# Reshaping a nanobody against a bacterial YdhG-like protein

The target was a bacterial protein containing a YdhG-like domain. Its site combined strands and loops, offering tyrosine rings beside positively charged side chains. The binder was a nanobody, numbered sequentially along its chain. All structures and binding outcomes here were computed, not measured.

Target: MSQPINTVEEYMAQLPGDRKEDLARLRELIHQVAPNAKEIIKYKMPYYEQNGPLCAFASQKNYISLYILNTPVLQKNADLLGKLNIGKGCIRFKSIDRLPLDAIKKILKESVDANLAHYNDHC

Starting nanobody: QVQLVESGGGLVQAGGSLRLSCAASGNIDDDYVVGWYRQTPGSQRELVATIMMHPGGDAGNTNYVDSVKGRFTISGDNAKNTVYLQMSSLKPEDTAVYYCNLERIFYSGDEEYDYWGQGTQVTVSS

Computed backbone of the complex, before any changes:
């Protein structure tokens, strides 16, 4: 029987080897851009908050999903992602080697900034 | 805007089975989570099971609370944005109003974060 997954470490431990490597790189990227983000499990996936929802990722059967939770930020930068499969808030890819990492860093940084700006507007 | 309609509830004897459906309609263009909840009078709603939905994609991850593991199965039809709860080996303590909830994973600023159905009564007699 599978055990409940309560931490990102537990989530990562259950992954197949190549998926584990890719998601560990993605987790590190998120940490580099947003070192103060709260890292939790939500919806059975690693989920990040900093002044509001930031991002999440999941290993799907045939692809990796990266969710950019501030959808206007993703949509504004969609041209930087080339041929990737992009939904309203989701970037779907087969391996991290196909992900334009500089563009992803930019999107995450803008998401951090947008969350902070929205938070400050309430004051 | 998203609307949810539950169906499939009713009266059943202990040991019996029911299949609940939750059909979602409206603007659903990215991944989302559906949860089945249940509520008895005087209590808060209790999560029963969840499923990740991928419009046009593969079957999503599922999760169950311990009290229904092995008896309930949540499944989804991504093409129809419909989620099912197959309930088997029903017990009188499963009697409740069952609600589905759709929660968006992403934030768009001008859309509601989640949506609830109207509920469907399940009554399990001894």
């Amino acid at each position: 029987m599978s055990q409940p997954i309560n931490t990102v470490e537990e989530y990562m431990a259950q992954l197949p080897g190549d998926r584990k490597e890719d998601l560990a790189r993605l987790r590190e990227l998120i940490h580099q851009v947003a070192p103060n983000a709260k890292e939790i499990i939500k919806y059975k996936m690693p989920y990040y908050e900093q002044n509001g929802p930031l991002c999440a990722f999941a290993s799907q059967k045939n692809y990796i999903s990266l969710y950019i939770l501030n959808t206007p930020v993703l949509q504004k930068n969609a041209d930087l992602l080339g041929k990737l499969n992009i939904g309203k808030g989701c970037i779907r890819f087969k391996s991290i080697d196909r992900l334009p990492l500089d563009a992803i860093k930019k999107i995450l940084k803008e998401s951090v900034d947008a969350n902070l700006a929205h938070y400050n507007d309430h004051c | 805007q998203v609307q949810l309609v539950e169906s499939g509830g009713g009266l059943v004897q202990a040991g019996g089975s029911l299949r609940l459906s939750c059909a979602a309609s409206g603007n659903i263009d990215d991944d989302y989570v559906v949860g089945w909840y249940r509520q008895t009078p005087g209590s808060q709603r209790e999560l029963v099971a969840t499923i990740m939905m991928h419009p046009g994609g593969d079957a999503g991850n599922t999760n169950y609370v311990d009290s229904v593991k092995g008896r309930f199965t949540i499944s989804g039809d991504n093409a129809k944005n419909t989620v099912y709860l197959q309930m088997s080996s029903l017990k009188p303590e499963d009697t409740a109003v069952y609600y589905c909830n759709l929660e968006r994973i992403f934030y768009s600023g001008d859309e509601e974060y989640d949506y609830w159905g109207q509920g469907t009564q399940v009554t399990v007699s001894s």

Initially, the binder's CDR1 aspartates paired with target R92, CDR2 met target Q60, and CDR3 lay across target Y43, Y67 and L69. Each mutant was compared with the parent sequence, the best design up to that point.

## 1. Positions 58 and 113

Changing D to N at position 58 (CDR2) and Y to F at position 113 (CDR3) was predicted to weaken binding. D58 had hydrogen-bonded to target N62, and Y113 to target K42 and Y43. Losing the tyrosine hydroxyl may have mattered, but the mutant could not be placed reliably.

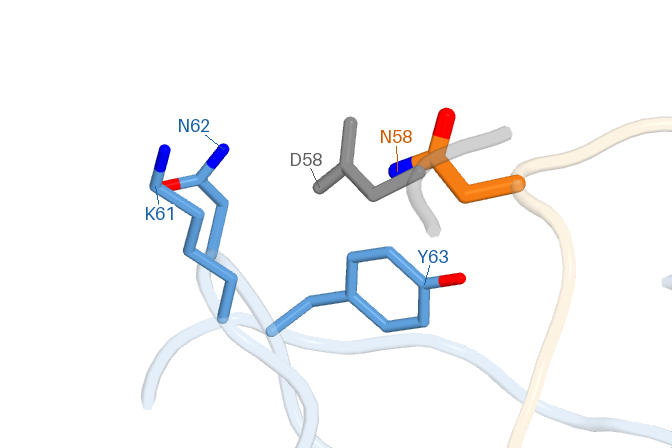
D to N at position 58 near target K61, N62 and Y63, with the old side chain gray, the new orange and target residues blue. Only one of the repeated predictions is pictured each time, with dashes for its possible hydrogen bonds; the text follows the consensus of the predictions, so the two can differ.

## 2. Positions 52 and 106

M to W at position 52 (CDR2), with F to P at position 106 (CDR3), was predicted to strengthen binding. M52 had only grazed the target, whereas the broad tryptophan ring rested against target M45, A58, Q60 and Y67. The nanobody shifted, and position 106 traded target L69, T71, K88 and G89 for Y43 and Y47. Both mutations entered the parent sequence.

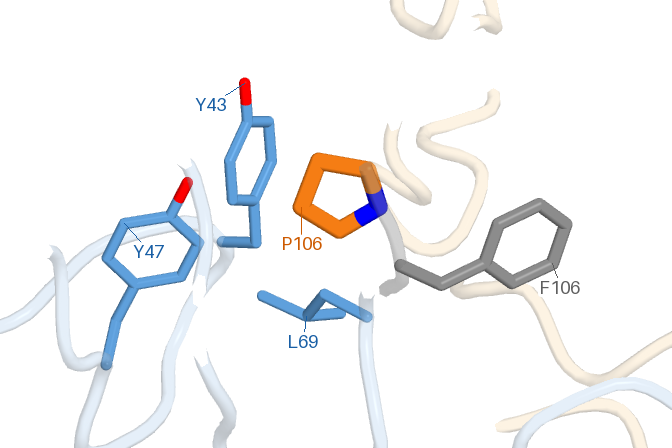
F to P at position 106 near target Y43, Y47 and L69, with the old binder overlaid on the new pose.

## 3. Positions 54 and 106

The calculation strongly disfavored H to F at position 54 (CDR2) with P to F at position 106. H54 had touched target Q60 and hydrogen-bonded to target Y63, a bond phenylalanine cannot make. P106 had sat against target Y43 and Y47. No dependable pose emerged to separate the effects.

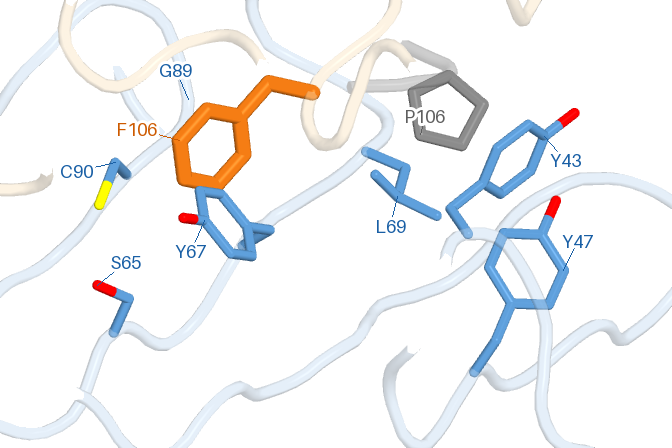
P to F at position 106, overlaid on the parent pose near target Y43, Y47 and Y67.

## 4. Positions 30 and 52

D to L at position 30 (CDR1), with W to L at position 52, was predicted to impair binding severely. D30 had formed a salt bridge with target R92 and hydrogen bonds to the target backbone at K88 and G89. Leucine offers neither, and covers less surface than W52. The mutant's placement was uncertain.

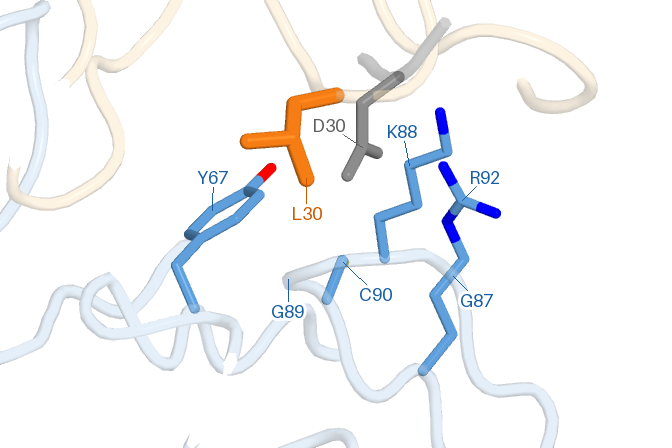
D to L at position 30 near target K88, G89 and R92.

## 5. Positions 52 and 106

W to T at position 52 and P to N at position 106 were predicted to weaken binding greatly, leaving no credible pose. Small polar side chains probably replaced the rings poorly, both around target M45 and against target Y43 and Y47.

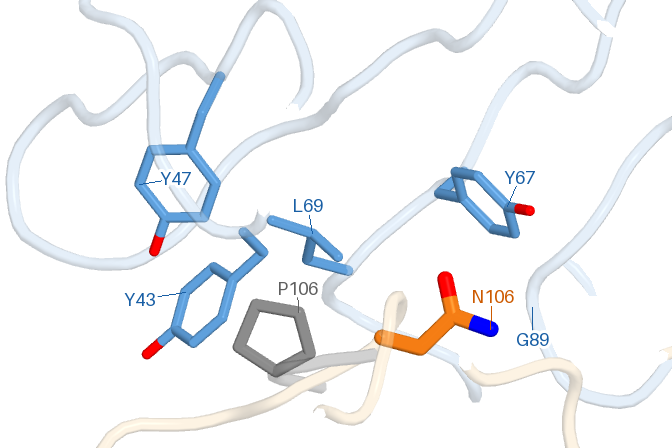
P to N at position 106, overlaid on the parent pose near target Y43 and Y47.

## 6. Positions 30 and 106

Combining D to N at position 30 with P to F at position 106 was heavily disfavored by the calculation. Asparagine keeps aspartate's shape but lacks the charge that paired with target R92. With the proline also gone and the pose unresolved, the cause stayed open.

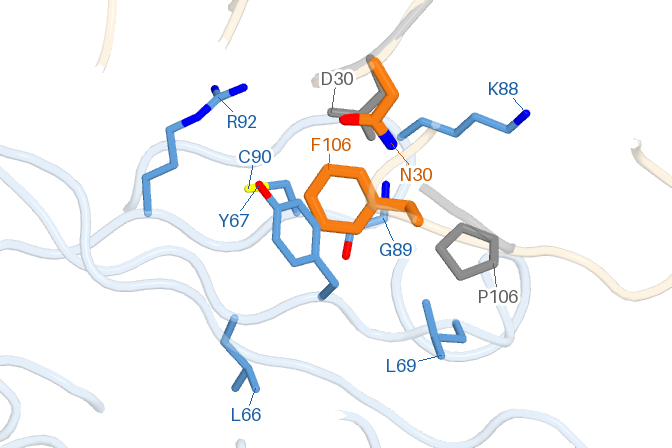
P to F at position 106 and D to N at position 30, overlaid on the parent pose near target L69, K88 and R92.

## 7. Positions 105 and 110

In CDR3, I to F at position 105 and D to Y at position 110 were predicted to impair binding sharply. I105 had leaned on target Y67, and D110 had formed a salt bridge with target K88. Added bulk or lost charge could be responsible; the model found no trustworthy arrangement.

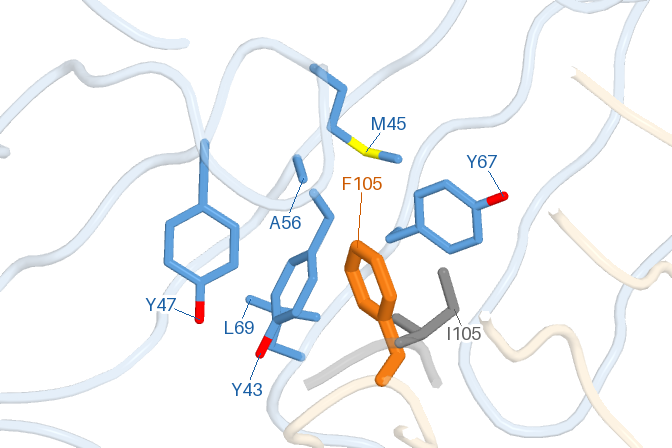
I to F at position 105 near target Y43, Y67 and L69.

## 8. Positions 30 and 106

Predicted binding became much weaker with D to S at position 30 and P to F at position 106, and the pose was unreliable. Serine is short and neutral, so it could not preserve the salt bridge to target R92, though the phenylalanine may also have contributed.

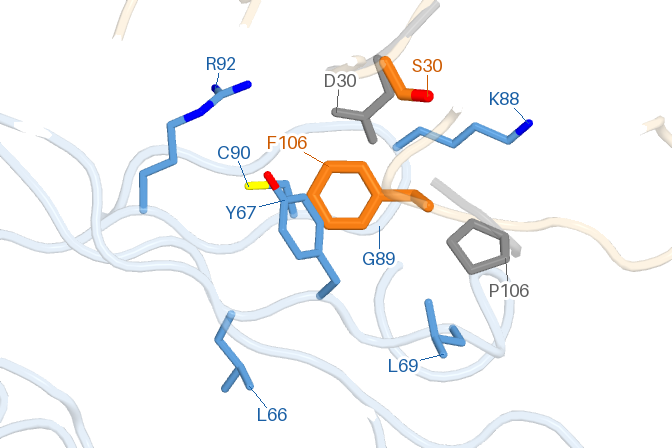
P to F at position 106 and D to S at position 30, overlaid on the parent pose near target L69, K88 and R92.

## 9. Positions 106 and 107

P to F at position 106, with Y to S at position 107 (CDR3), was strongly disfavored by the calculation. Y107 had covered target I68, L69, T71, K88 and G89, far more than serine could span. The complex was again poorly defined. Phenylalanine at 106 had been tolerated in the starting design, so it could not be blamed on this evidence alone.

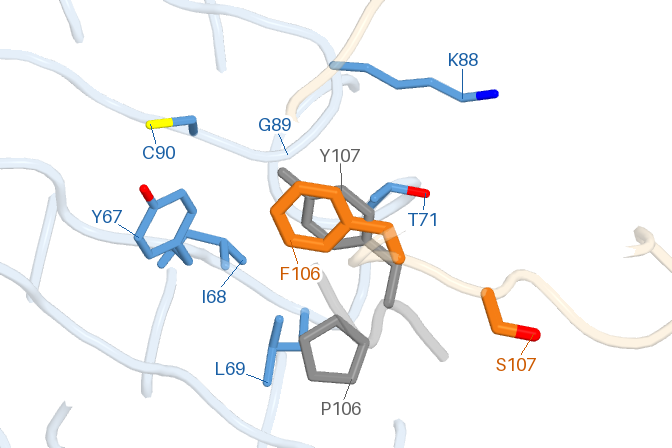
Y to S at position 107 and P to F at position 106 near target L69, T71 and K88.

## 10. Positions 54 and 58

H to L at position 54, with D to T at position 58, was predicted to improve binding. L54 still nestled against target Q60 and Y63, without histidine's hydrogen bond. Position 58 had no persistent contact before or after, and binder D29 and D30 lost their contacts with target K88. These changes did not explain the gain. Both mutations were carried forward.

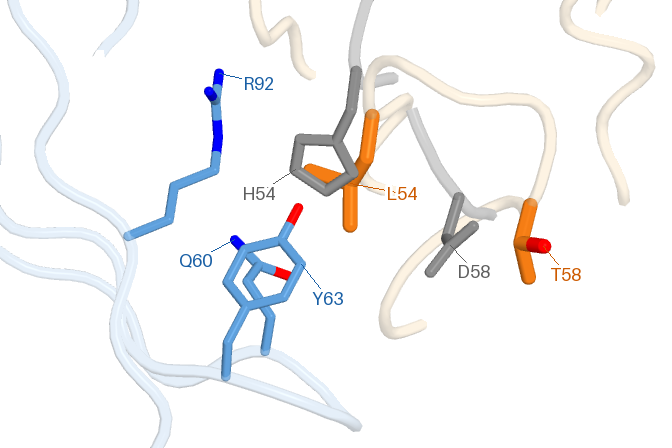
H to L at position 54 and D to T at position 58, with target Q60, Y63 and R92.

## 11. Positions 30 and 54

D to N at position 30 and L to I at position 54 were predicted to weaken binding substantially. N30 gave up the salt bridge to target R92 and only brushed target K88. I54, branched nearer the backbone, kept target Y63 but lost Q60. Binder D110 also lost its salt bridge to target K88, so both charge and shape may have contributed.

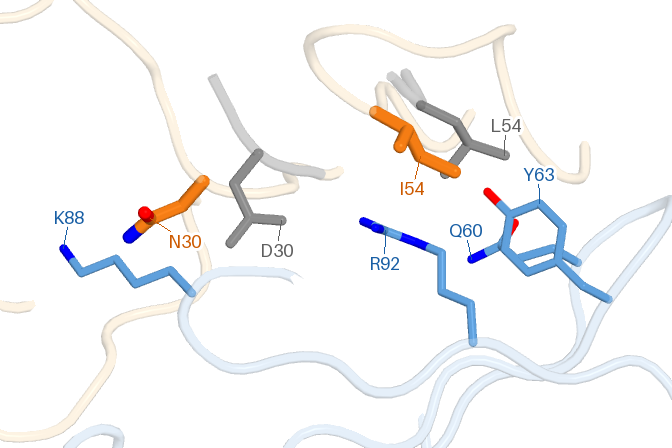
L to I at position 54 and D to N at position 30, with target Q60, Y63, K88 and R92.

## 12. Position 52

Reverting W to M at position 52 was disfavored by the calculation. Tryptophan had pressed against target A58 and Q60, while methionine only skimmed target Q60 and Y63. Binder D29 and D30 regained contacts with target K88, but D31, L54 and D110 lost others. This single mutation suggested that the large ring itself mattered.

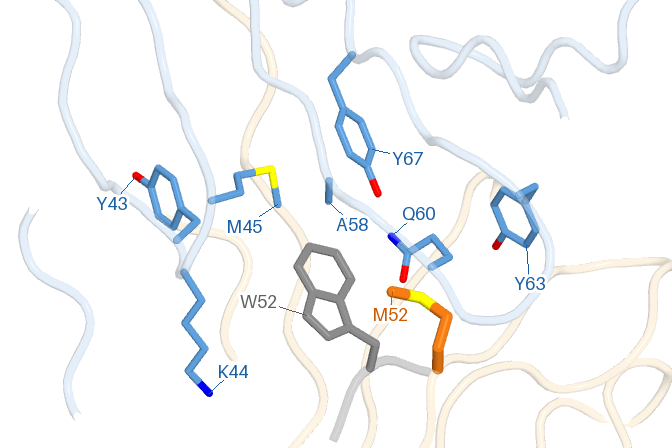
W to M at position 52 near target A58, Q60 and Y63.

## 13. Positions 106 and 108

P to V at position 106, with S to I at position 108 (CDR3), was predicted to impair binding markedly, with no convincing pose. P106 had contacted target Y43, and S108 had hydrogen-bonded to the backbone of target L69. Isoleucine lacks serine's hydroxyl, and the branched replacements may have distorted the loop.

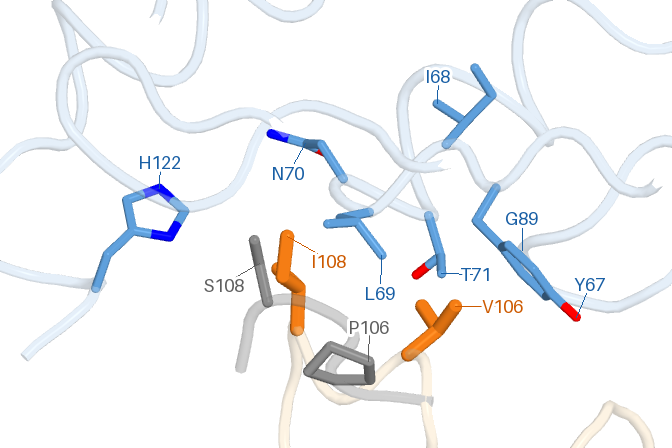
P to V at position 106 and S to I at position 108 near target Y67, L69 and N70.

## 14. Position 50

The calculation favored T to Y at position 50 (CDR2). Threonine had scarcely reached target K44, whereas tyrosine lay against it. An aromatic face suits lysine's long carbon chain and positive tip, which plausibly explained the gain. Y50 joined the parent sequence.

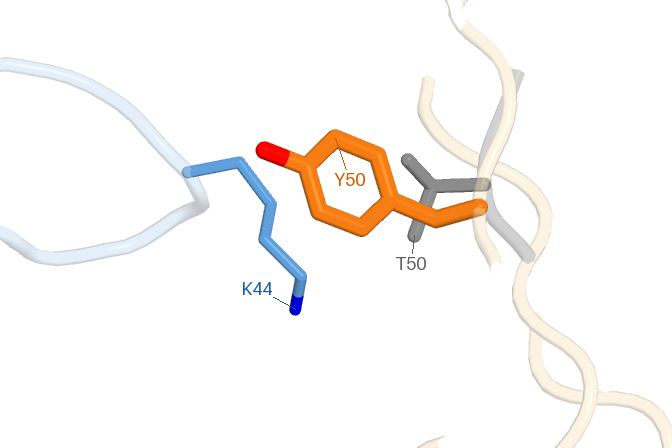
T to Y at position 50 beside target K44.

## 15. Position 52

With Y50 present, W to M at position 52 was predicted to weaken binding greatly. W52 had spanned target K44, M45, A58 and Q60; methionine retained only Q60. Binder D31 lost hydrogen bonds to target Y63 and S65, and binder L54 left Y63, suggesting that tryptophan also helped seat its neighbors.

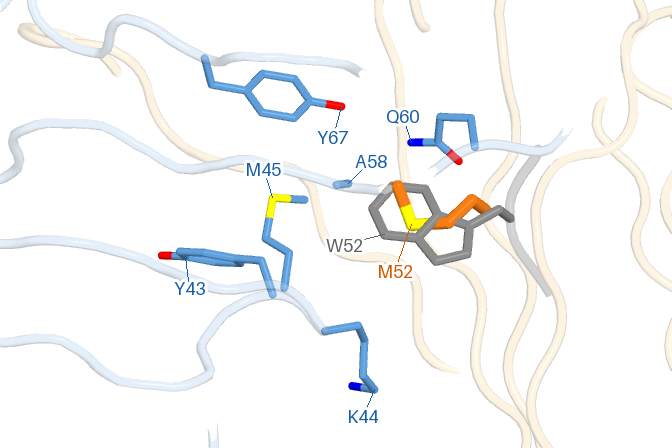
W to M at position 52 near target K44, M45, A58 and Q60.

## 16. Position 107

Y to S at position 107 alone was predicted to impair binding severely. The ring had covered target Y67, L69, T71, K88 and G89, but serine made only glancing contact with L69 and K88. The nanobody moved, separating its D30 from target R92 and its V33 and W52 from target K44. Y107 apparently anchored the pose.

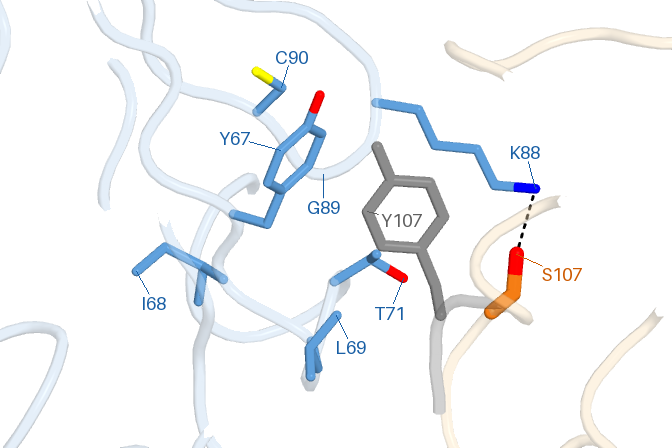
Y to S at position 107 near target Y67, L69, T71 and K88.

## 17. Positions 30 and 105

D to K at position 30, with I to F at position 105, was strongly disfavored by the calculation. Lysine put a positive charge where aspartate had paired with target R92. Phenylalanine may have crowded the space I105 filled among target Y43, M45, Y47, Y67 and L69. Without a reliable pose, both explanations remained tentative.

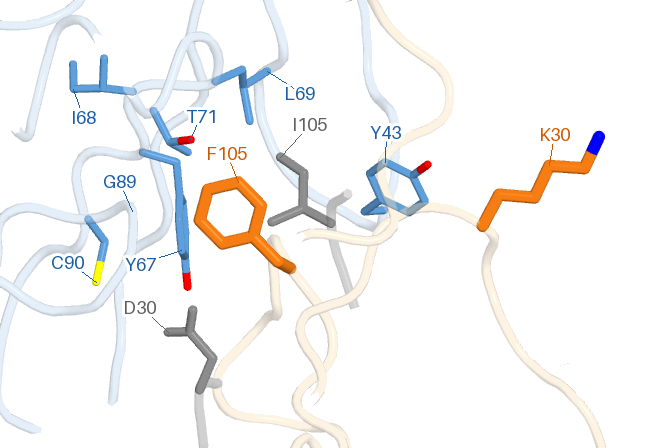
I to F at position 105 and D to K at position 30 near target Y43, Y67 and L69.

## What this target wants

The best design was mutant 14, carrying Y50, W52, L54, T58 and P106. It had a confidently modelled interface and was predicted to bind far better than the starting nanobody.

Final nanobody: QVQLVESGGGLVQAGGSLRLSCAASGNIDDDYVVGWYRQTPGSQRELVAYIWMLPGGTAGNTNYVDSVKGRFTISGDNAKNTVYLQMSSLKPEDTAVYYCNLERIPYSGDEEYDYWGQGTQVTVSS

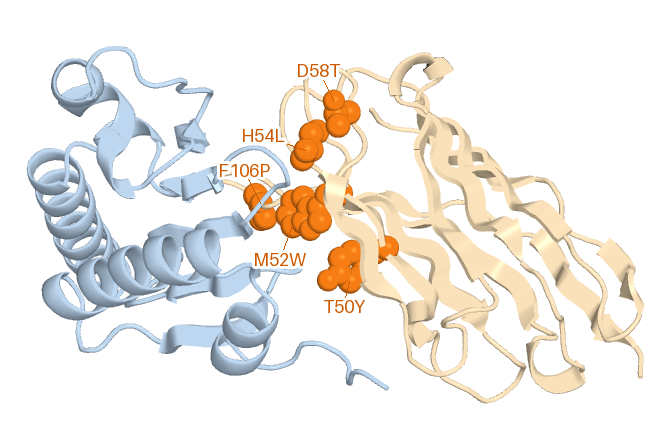
The final complex, with the target pale blue, the binder pale orange and side chains that differ from the start as orange spheres.

The predictions most clearly favored aromatic side chains on the binder: Y50 against target K44, W52 across target M45, A58 and Q60, and Y107 over target L69, T71 and K88. Each was supported by a single mutation.

More tentatively, they favored compact nonpolar residues at binder positions 54, 105 and 106, a serine at 108 beside the target backbone, and acidic side chains facing the target's positive charges: D30 and D31 at R92, E103 at K44, and D110 at K88.

The calculations argued against shrinking positions 52 or 107. Removing the charge at 30 or 110, introducing phenylalanine at 105, and replacing P106 also fared poorly, though only ever alongside another mutation.